# Designing a minibinder for a bacterial nucleoside 2-deoxyribosyltransferase

Target sequence: MTYIEALTEFDGPGSSVFLAGGISGTFDWQADVIARLADLPLAILNPRRRNFPMDDPSAAHAQIAWEFQHLQRATAVLFWFPPETLCPIALYELGGRAQIREQPLFVGTHPDYARKLDVEVQLKLARPEVAVVSTTEALAGQVRAWIAGWLKPQE

Starting binder: QKLTSEEVAEIKEELAEELLSGNLSLKEFVDEFFDLSRQYLKENPPGSAARARAYEELQENAIRIRRKIKKGLGDSKKGKAFEANFWYQARYFF

Here is the predicted structure of the unmutated complex.
Amino acid sequence: MTYIEALTEFDGPGSSVFLAGGISGTFDWQADVIARLADLPLAILNPRRRNFPMDDPSAAHAQIAWEFQHLQRATAVLFWFPPETLCPIALYELGGRAQIREQPLFVGTHPDYARKLDVEVQLKLARPEVAVVSTTEALAGQVRAWIAGWLKPQE
Amino acid sequence: QKLTSEEVAEIKEELAEELLSGNLSLKEFVDEFFDLSRQYLKENPPGSAARARAYEELQENAIRIRRKIKKGLGDSKKGKAFEANFWYQARYFF
Repeated sequence: MTYIEALTEFDGPGSSVFLAGGISGTFDWQADVIARLADLPLAILNPRRRNFPMDDPSAAHAQIAWEFQHLQRATAVLFWFPPETLCPIALYELGGRAQIREQPLFVGTHPDYARKLDVEVQLKLARPEVAVVSTTEALAGQVRAWIAGWLKPQE
Repeated sequence: QKLTSEEVAEIKEELAEELLSGNLSLKEFVDEFFDLSRQYLKENPPGSAARARAYEELQENAIRIRRKIKKGLGDSKKGKAFEANFWYQARYFF
């Protein structure tokens, strides 16, 4: 596994997965997913920077631009919706990525996510091949099966 | 011991005063501000009536504290960084 953070450009060969979604204060879902995929030959694109430069007034703009570019460049996008918050920017991003039918999507919602029904109904209509799962374990399992090639590529 | 919404607001006012007096960096302020918000939400779990009130109180508090800091920092480099980066970090809530 190759780990890439914002604002590092990803230009390597091979499969990549962009980790979309919010940050939960109670469960570090990104660390859980990363740990479950650590043995795979893929790049993880994480928009969260360990040392975000809070004193730089241009930092948010640069970060948002990097996220825009790498959501498009990634081989696949993975979304996790936690139960603690609405994560409105993740919903915004999912709306756009669902319309790009050739880009594989992996989508998980905790059972208590407030907008779970919206996510499930809209994805069923826009991307019926995407199975929405309810745990980060199942979500990472979908990525593993995709890399191993024993599931059909999601179109 | 659970914090009340009043205690959360008081701690955030203190964090804001520490930032404005130069005793906290922007990074320290933002990290502590949102860590406290997340802890308060954890203590008021999903599916409870208290959860809806907790979320509303956190939003109102964030708007008030943001106004105070913006007034104190003005159009300085630090003020511009606060405005852009506090809202970027708030993406879970607003």

All structures here are computed, not measured, as is every verdict on whether a change strengthens, weakens or preserves binding.

## 1. What do R38A, K42R and Q89F do?

Computed binding goes up, and this variant becomes the template. In binder helix 4, Gln89 packed only against target Met54; Phe89 also reaches Ile23 and Phe52, and its backbone hydrogen-bonds to Ser24. An aromatic ring plausibly suits this hydrophobic patch, though the substitutions share the credit. In helix 2, Ala38 keeps target Gly25, while Arg42 leaves target Thr26 and grazes Glu84.

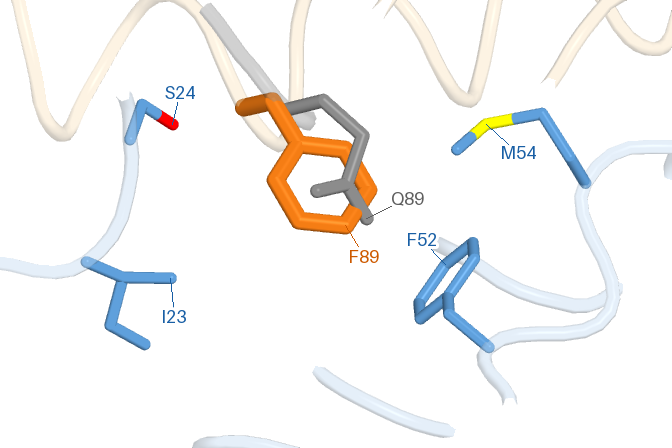
Q89F beside target Ile23, Ser24, Phe52 and Met54, with the old side chain gray, the new one orange and target residues blue. In every panel, a dashed line is a polar contact in that particular model; the description keeps to bonds found in a majority of the models.

## 2. How does the binder respond to N85K and R91M?

Predicted affinity is far lower. In helix 4, binder Asn85 hydrogen-bonded to the target backbone at Met54, Asp56 and Ala60, and Arg91 formed a salt bridge with target Glu67. Lysine lacks the compact amide and methionine the charge, so either could be responsible, but the variant cannot be placed reliably enough to tell.

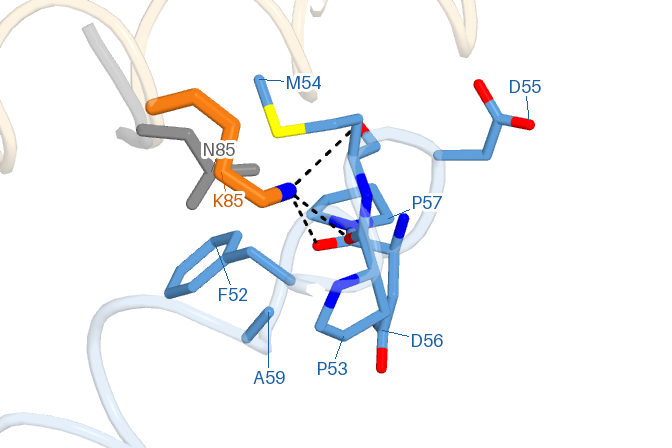
N85K with target Phe52 through Pro57 and Ala59.

## 3. What follows from K77L and A81G?

The variant scores far below the template in silico. Both helix 4 positions rested on target Pro57. Leu77 makes no lasting contact, and Gly81 loses target Asp55 and only brushes Pro57. Removing alanine's methyl group may loosen both the packing and the helix.

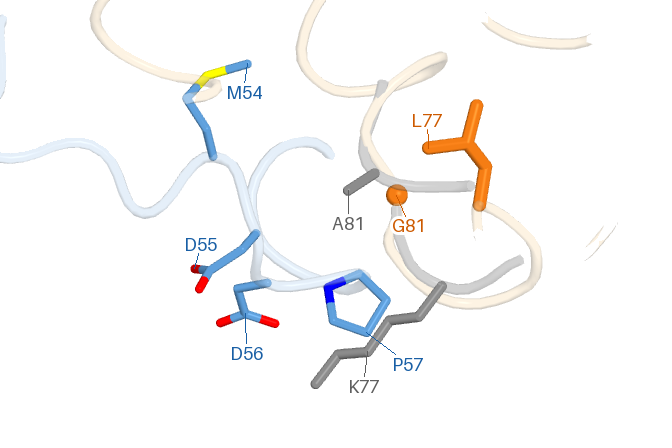
A81G and K77L near target Met54, Asp55, Asp56 and Pro57.

## 4. What happens with Y55L and F93Q?

Computed binding goes down. In binder helix 3, Tyr55 lay against target Leu86, which the shorter leucine does not hold. In helix 4, Gln93 keeps target Thr85 and Leu86 but trades packing on Ser24 for a hydrogen bond to its backbone. That bond may not repay the loss of two aromatic rings.

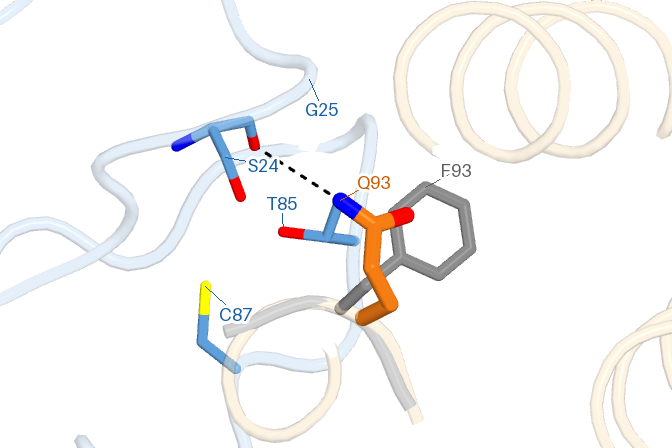
F93Q among target Ser24, Gly25, Thr85 and Cys87.

## 5. How do K77W, Y92F and F94V fare?

This variant underperforms badly in silico. Binder Tyr92, in helix 4, hydrogen-bonded to target Glu67 and packed against Gly21, Ile23, Cys87 and Ile89. Phe92 loses that bond and, of the packing, keeps only Ile23, suggesting that the hydroxyl positions the ring. Binder Trp77 adds a hydrogen bond to the backbone of target Asp55, and terminal position 94 stays peripheral.

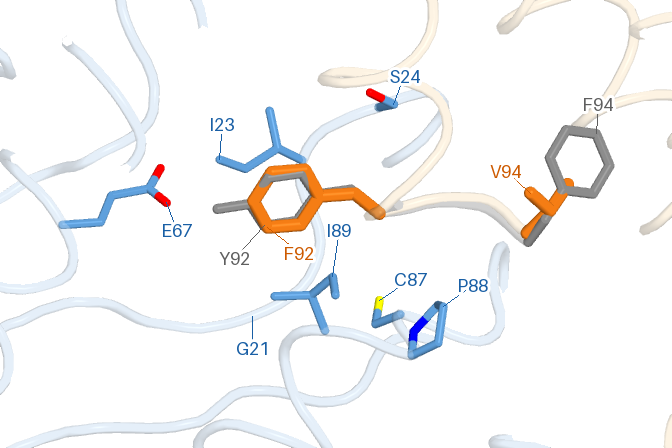
Y92F and F94V with target Gly21, Ile23, Glu67, Cys87 and Ile89.

## 6. What comes of L26Y, A62L and F89L?

Predicted affinity is lower than the template's. Binder Leu89 retains target Phe52 and Met54 but no longer reaches Ile23, so it may be too small for the patch. Tyr26 in helix 2 meets target Met54 and Asp55 just as leucine did, and position 62 in helix 3 has no stable target contact either way.

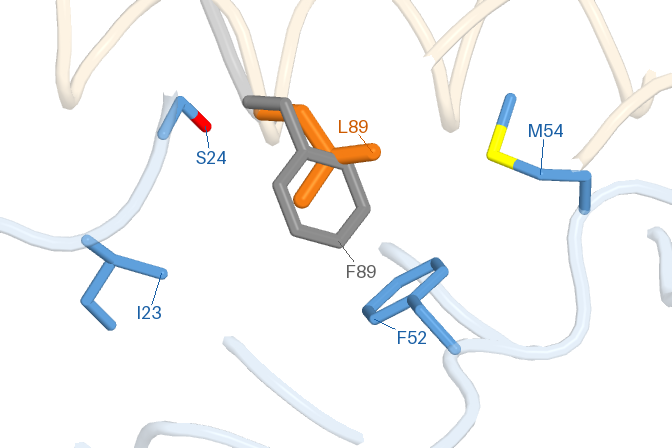
F89L beside target Ile23, Ser24, Phe52 and Met54.

## 7. What is the effect of P46Y and Y88H?

Computed binding drops sharply. In helix 4, binder Tyr88 packed against target Phe52, Ala60, Gln63, Ile64 and Glu67, hydrogen-bonding to Gln63 and Glu67. Histidine loses those bonds and the packing on Ile64 and Glu67, probably because it is shorter. Binder Tyr46 keeps target Asp112, though replacing proline could alter its loop.

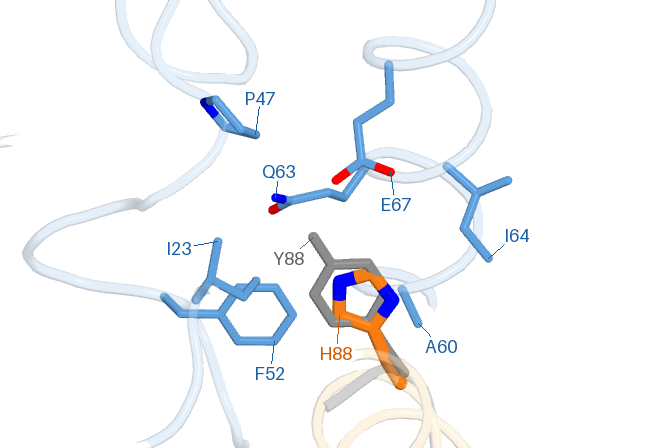
Y88H with target Phe52, Ala60, Gln63, Ile64 and Glu67.

## 8. What do L41I and K80R bring?

The variant outperforms the template in silico and replaces it. Ile41 in helix 2 only skims target Pro83 and Glu84, and Arg80 in helix 4 rests on target Pro57 as lysine did. These contacts explain little, but binder Ala38 and Arg42 now pack against target Glu84 and Tyr55 hydrogen-bonds to its backbone, hinting at a closer fit along that loop.

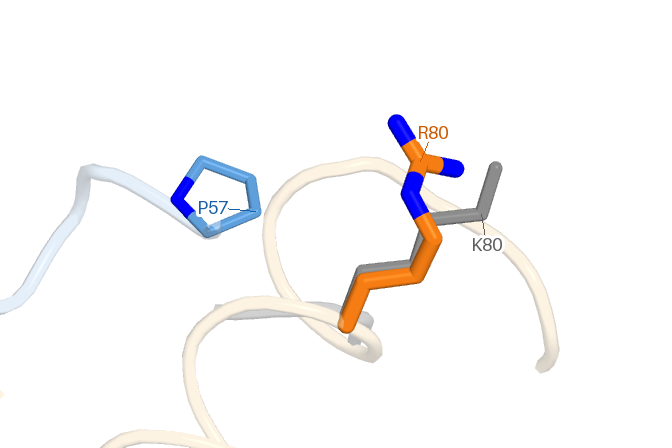
K80R next to target Pro57.

## 9. Where do F34M and Y55R lead?

Predicted affinity is much lower. Binder Arg55 gives up tyrosine's hydrogen bond to the target Glu84 backbone and its packing on Thr85 and Leu86, merely grazing Ala114. In helix 2, Met34 sits more loosely against target Ser24 than phenylalanine did. Flexible chains appear to be poor replacements for these rings.

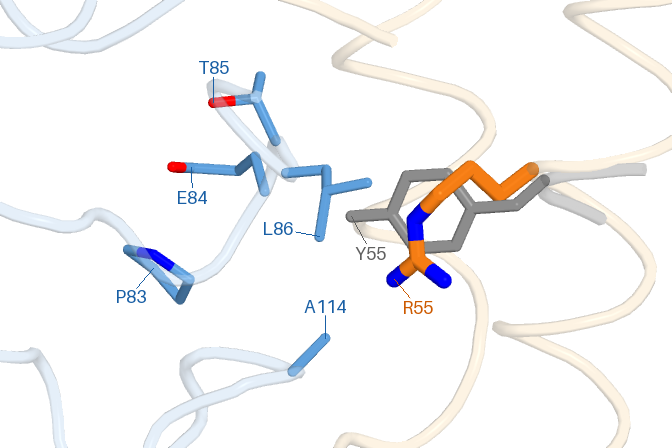
Y55R with target Pro83, Glu84, Thr85, Leu86 and Ala114.

## 10. How do F34W, Y55I and R91Y compare?

In the predictions, this variant scores below the template. Binder Trp34 keeps target Ser24, but Ile55 loses its hold on the Glu84–Leu86 loop, consistent with a need for tyrosine's reach. Binder Tyr91 preserves the backbone hydrogen bond to target Ile89 while losing the packing on Ile64 and Ile89.

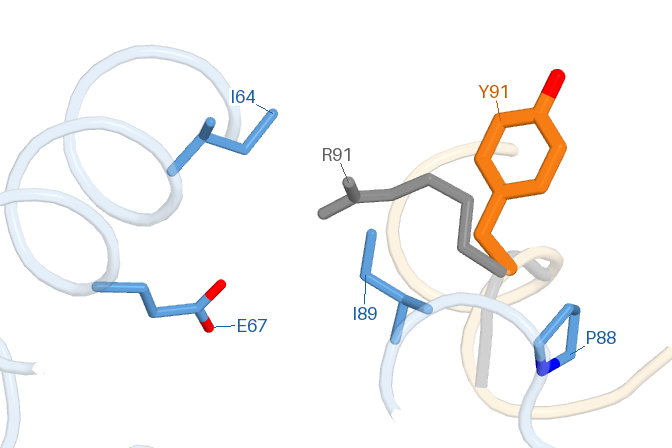
R91Y among target Ile64, Glu67, Pro88 and Ile89.

## 11. What results from A84W, Y92L and F94Y?

Computed binding falls steeply. Binder Leu92 cannot hydrogen-bond to target Glu67 and loses Gly21, Cys87 and Ile89, again pointing to tyrosine's ring and hydroxyl. Trp84 in helix 4 and terminal Tyr94 remain at the fringe, their extra bulk adding no firm contact.

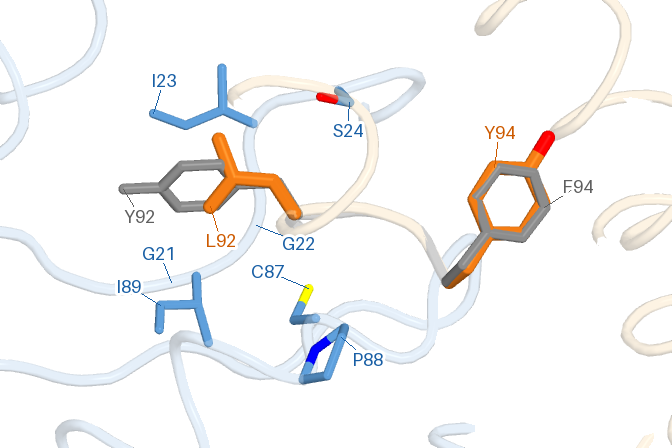
Y92L and F94Y with target Gly21, Ile23, Cys87, Pro88 and Ile89.

## 12. What happens with R42L and A84L?

Predicted affinity is about the same, and the template stays. Binder Leu42 adds target Pro83 to its contact with Glu84, and binder Leu84 settles on target Pro57. These gains may be offset as binder Lys27 leaves target Met54 and Arg51 loses its hydrogen bond to the Pro83 backbone.

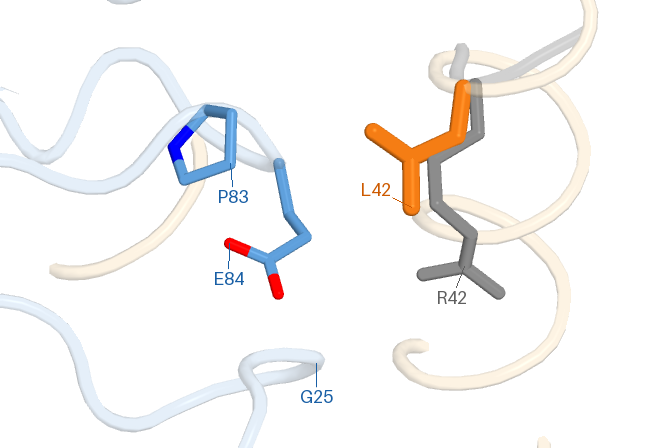
R42L near target Gly25, Pro83 and Glu84.

## 13. What do S76T and K77V do?

Computed binding goes up, making this the new template. Binder Thr76, in the loop before helix 4, has no lasting target contact, and Val77 packs against target Pro57 as lysine did. Elsewhere, binder Arg42 gains a salt bridge with target Glu84, and Tyr55 packs against that residue. The benefit may be indirect, since the local contacts do not explain it.

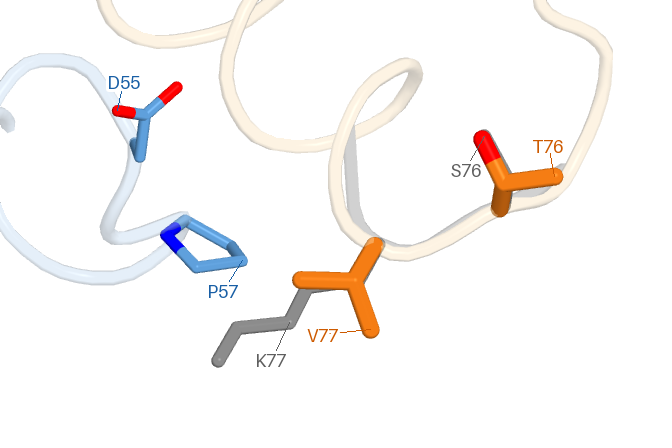
K77V and S76T near target Asp55 and Pro57.

## 14. How does the binder respond to A38R and F93Y?

The variant scores far below the template in silico. Restored binder Arg38 meets target Gly25 and Glu84 as alanine did, but binder Phe34, Arg42 and Tyr55 all lose packing. Binder Tyr93 keeps target Ser24 and Thr85 yet loses the backbone hydrogen bond to Leu86. Added bulk at either position may push its neighbours out of place.

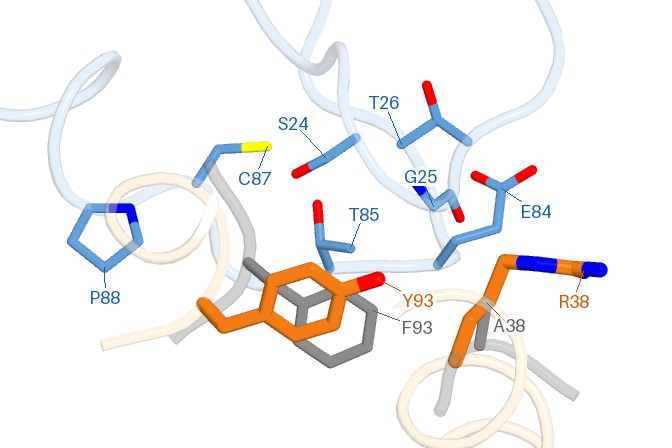
F93Y and A38R with target Ser24, Gly25, Glu84 and Thr85.

## 15. What follows from F89L and F93Y?

Predicted affinity is far lower. Binder Leu89 keeps its backbone hydrogen bond to target Ser24 but loses Ile23, Phe52 and Met54. Binder Tyr93 shifts from target Ser24 to Gly25 and again loses the Leu86 bond. Each substitution has now appeared in two weaker variants, which casts suspicion on both without isolating either.

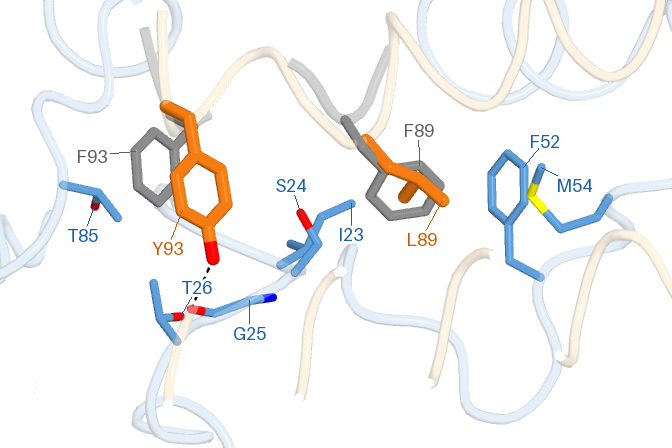
F93Y and F89L with target Ile23, Ser24, Gly25, Phe52, Met54 and Thr85.

## 16. How do K27G, Y92K and F93I fare?

Computed binding goes down sharply. Binder Lys92 forms a salt bridge with target Glu67 but loses all of tyrosine's packing, so charge alone seems insufficient here. Ile93 preserves phenylalanine's contacts, while Gly27 nearly lets go of target Met54 and may destabilize binder helix 2.

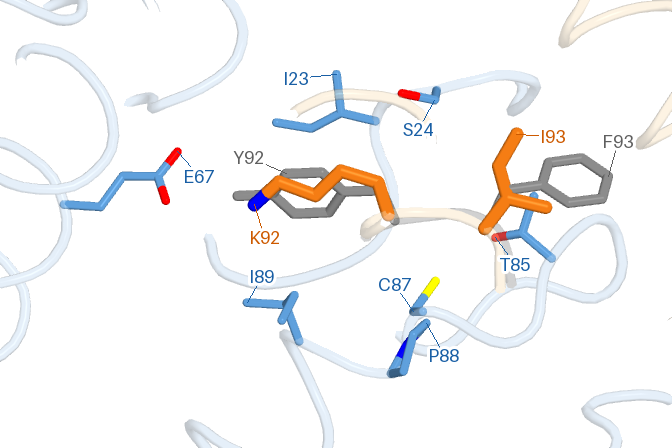
Y92K and F93I with target Ile23, Ser24, Glu67, Thr85, Cys87 and Ile89.

## What does this target want from a binder?

The best design is variant 13, which carries R38A, L41I, K42R, S76T, K77V, K80R and Q89F. Its predicted affinity is far higher than the starting binder's, and its interface is modelled with confidence.

Final binder: QKLTSEEVAEIKEELAEELLSGNLSLKEFVDEFFDLSAQYIRENPPGSAARARAYEELQENAIRIRRKIKKGLGDTVKGRAFEANFWYFARYFF

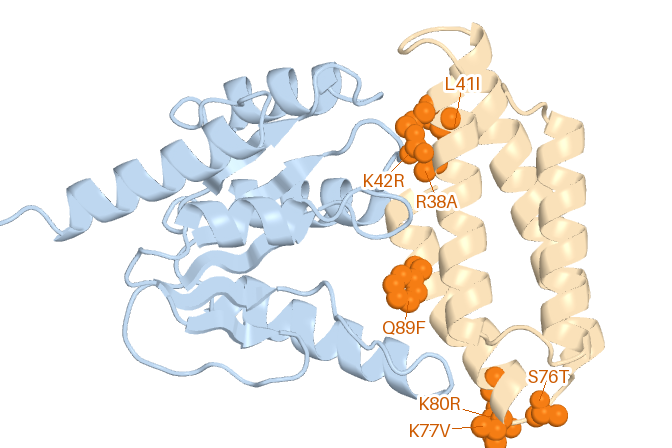
The final complex, with the target pale blue, the binder pale orange and side chains that differ from the start as orange spheres.

Every variant combines substitutions, so preferences at single positions are inferences. The predictions favor an interface carried by binder helix 4. Tyr88 and Tyr92 pair aromatic packing with hydrogen bonds to target Glu67, and Arg91 supplies a positive charge beside it. Phe89 spans target Ile23, Phe52 and Met54, Phe93 lies against Ser24 and Thr85, and the small amide of Asn85 bonds to the target backbone.

Around this core, the predictions favor binder Tyr55 and Arg42 against the target's Glu84 loop, an aromatic ring at 34, and compact Ala38, Val77 and Ala81. They argue against shortening the tyrosines, removing the Tyr92 hydroxyl or adding one to Phe93, swapping interface rings for flexible or charged chains, and putting glycine at helical contact positions.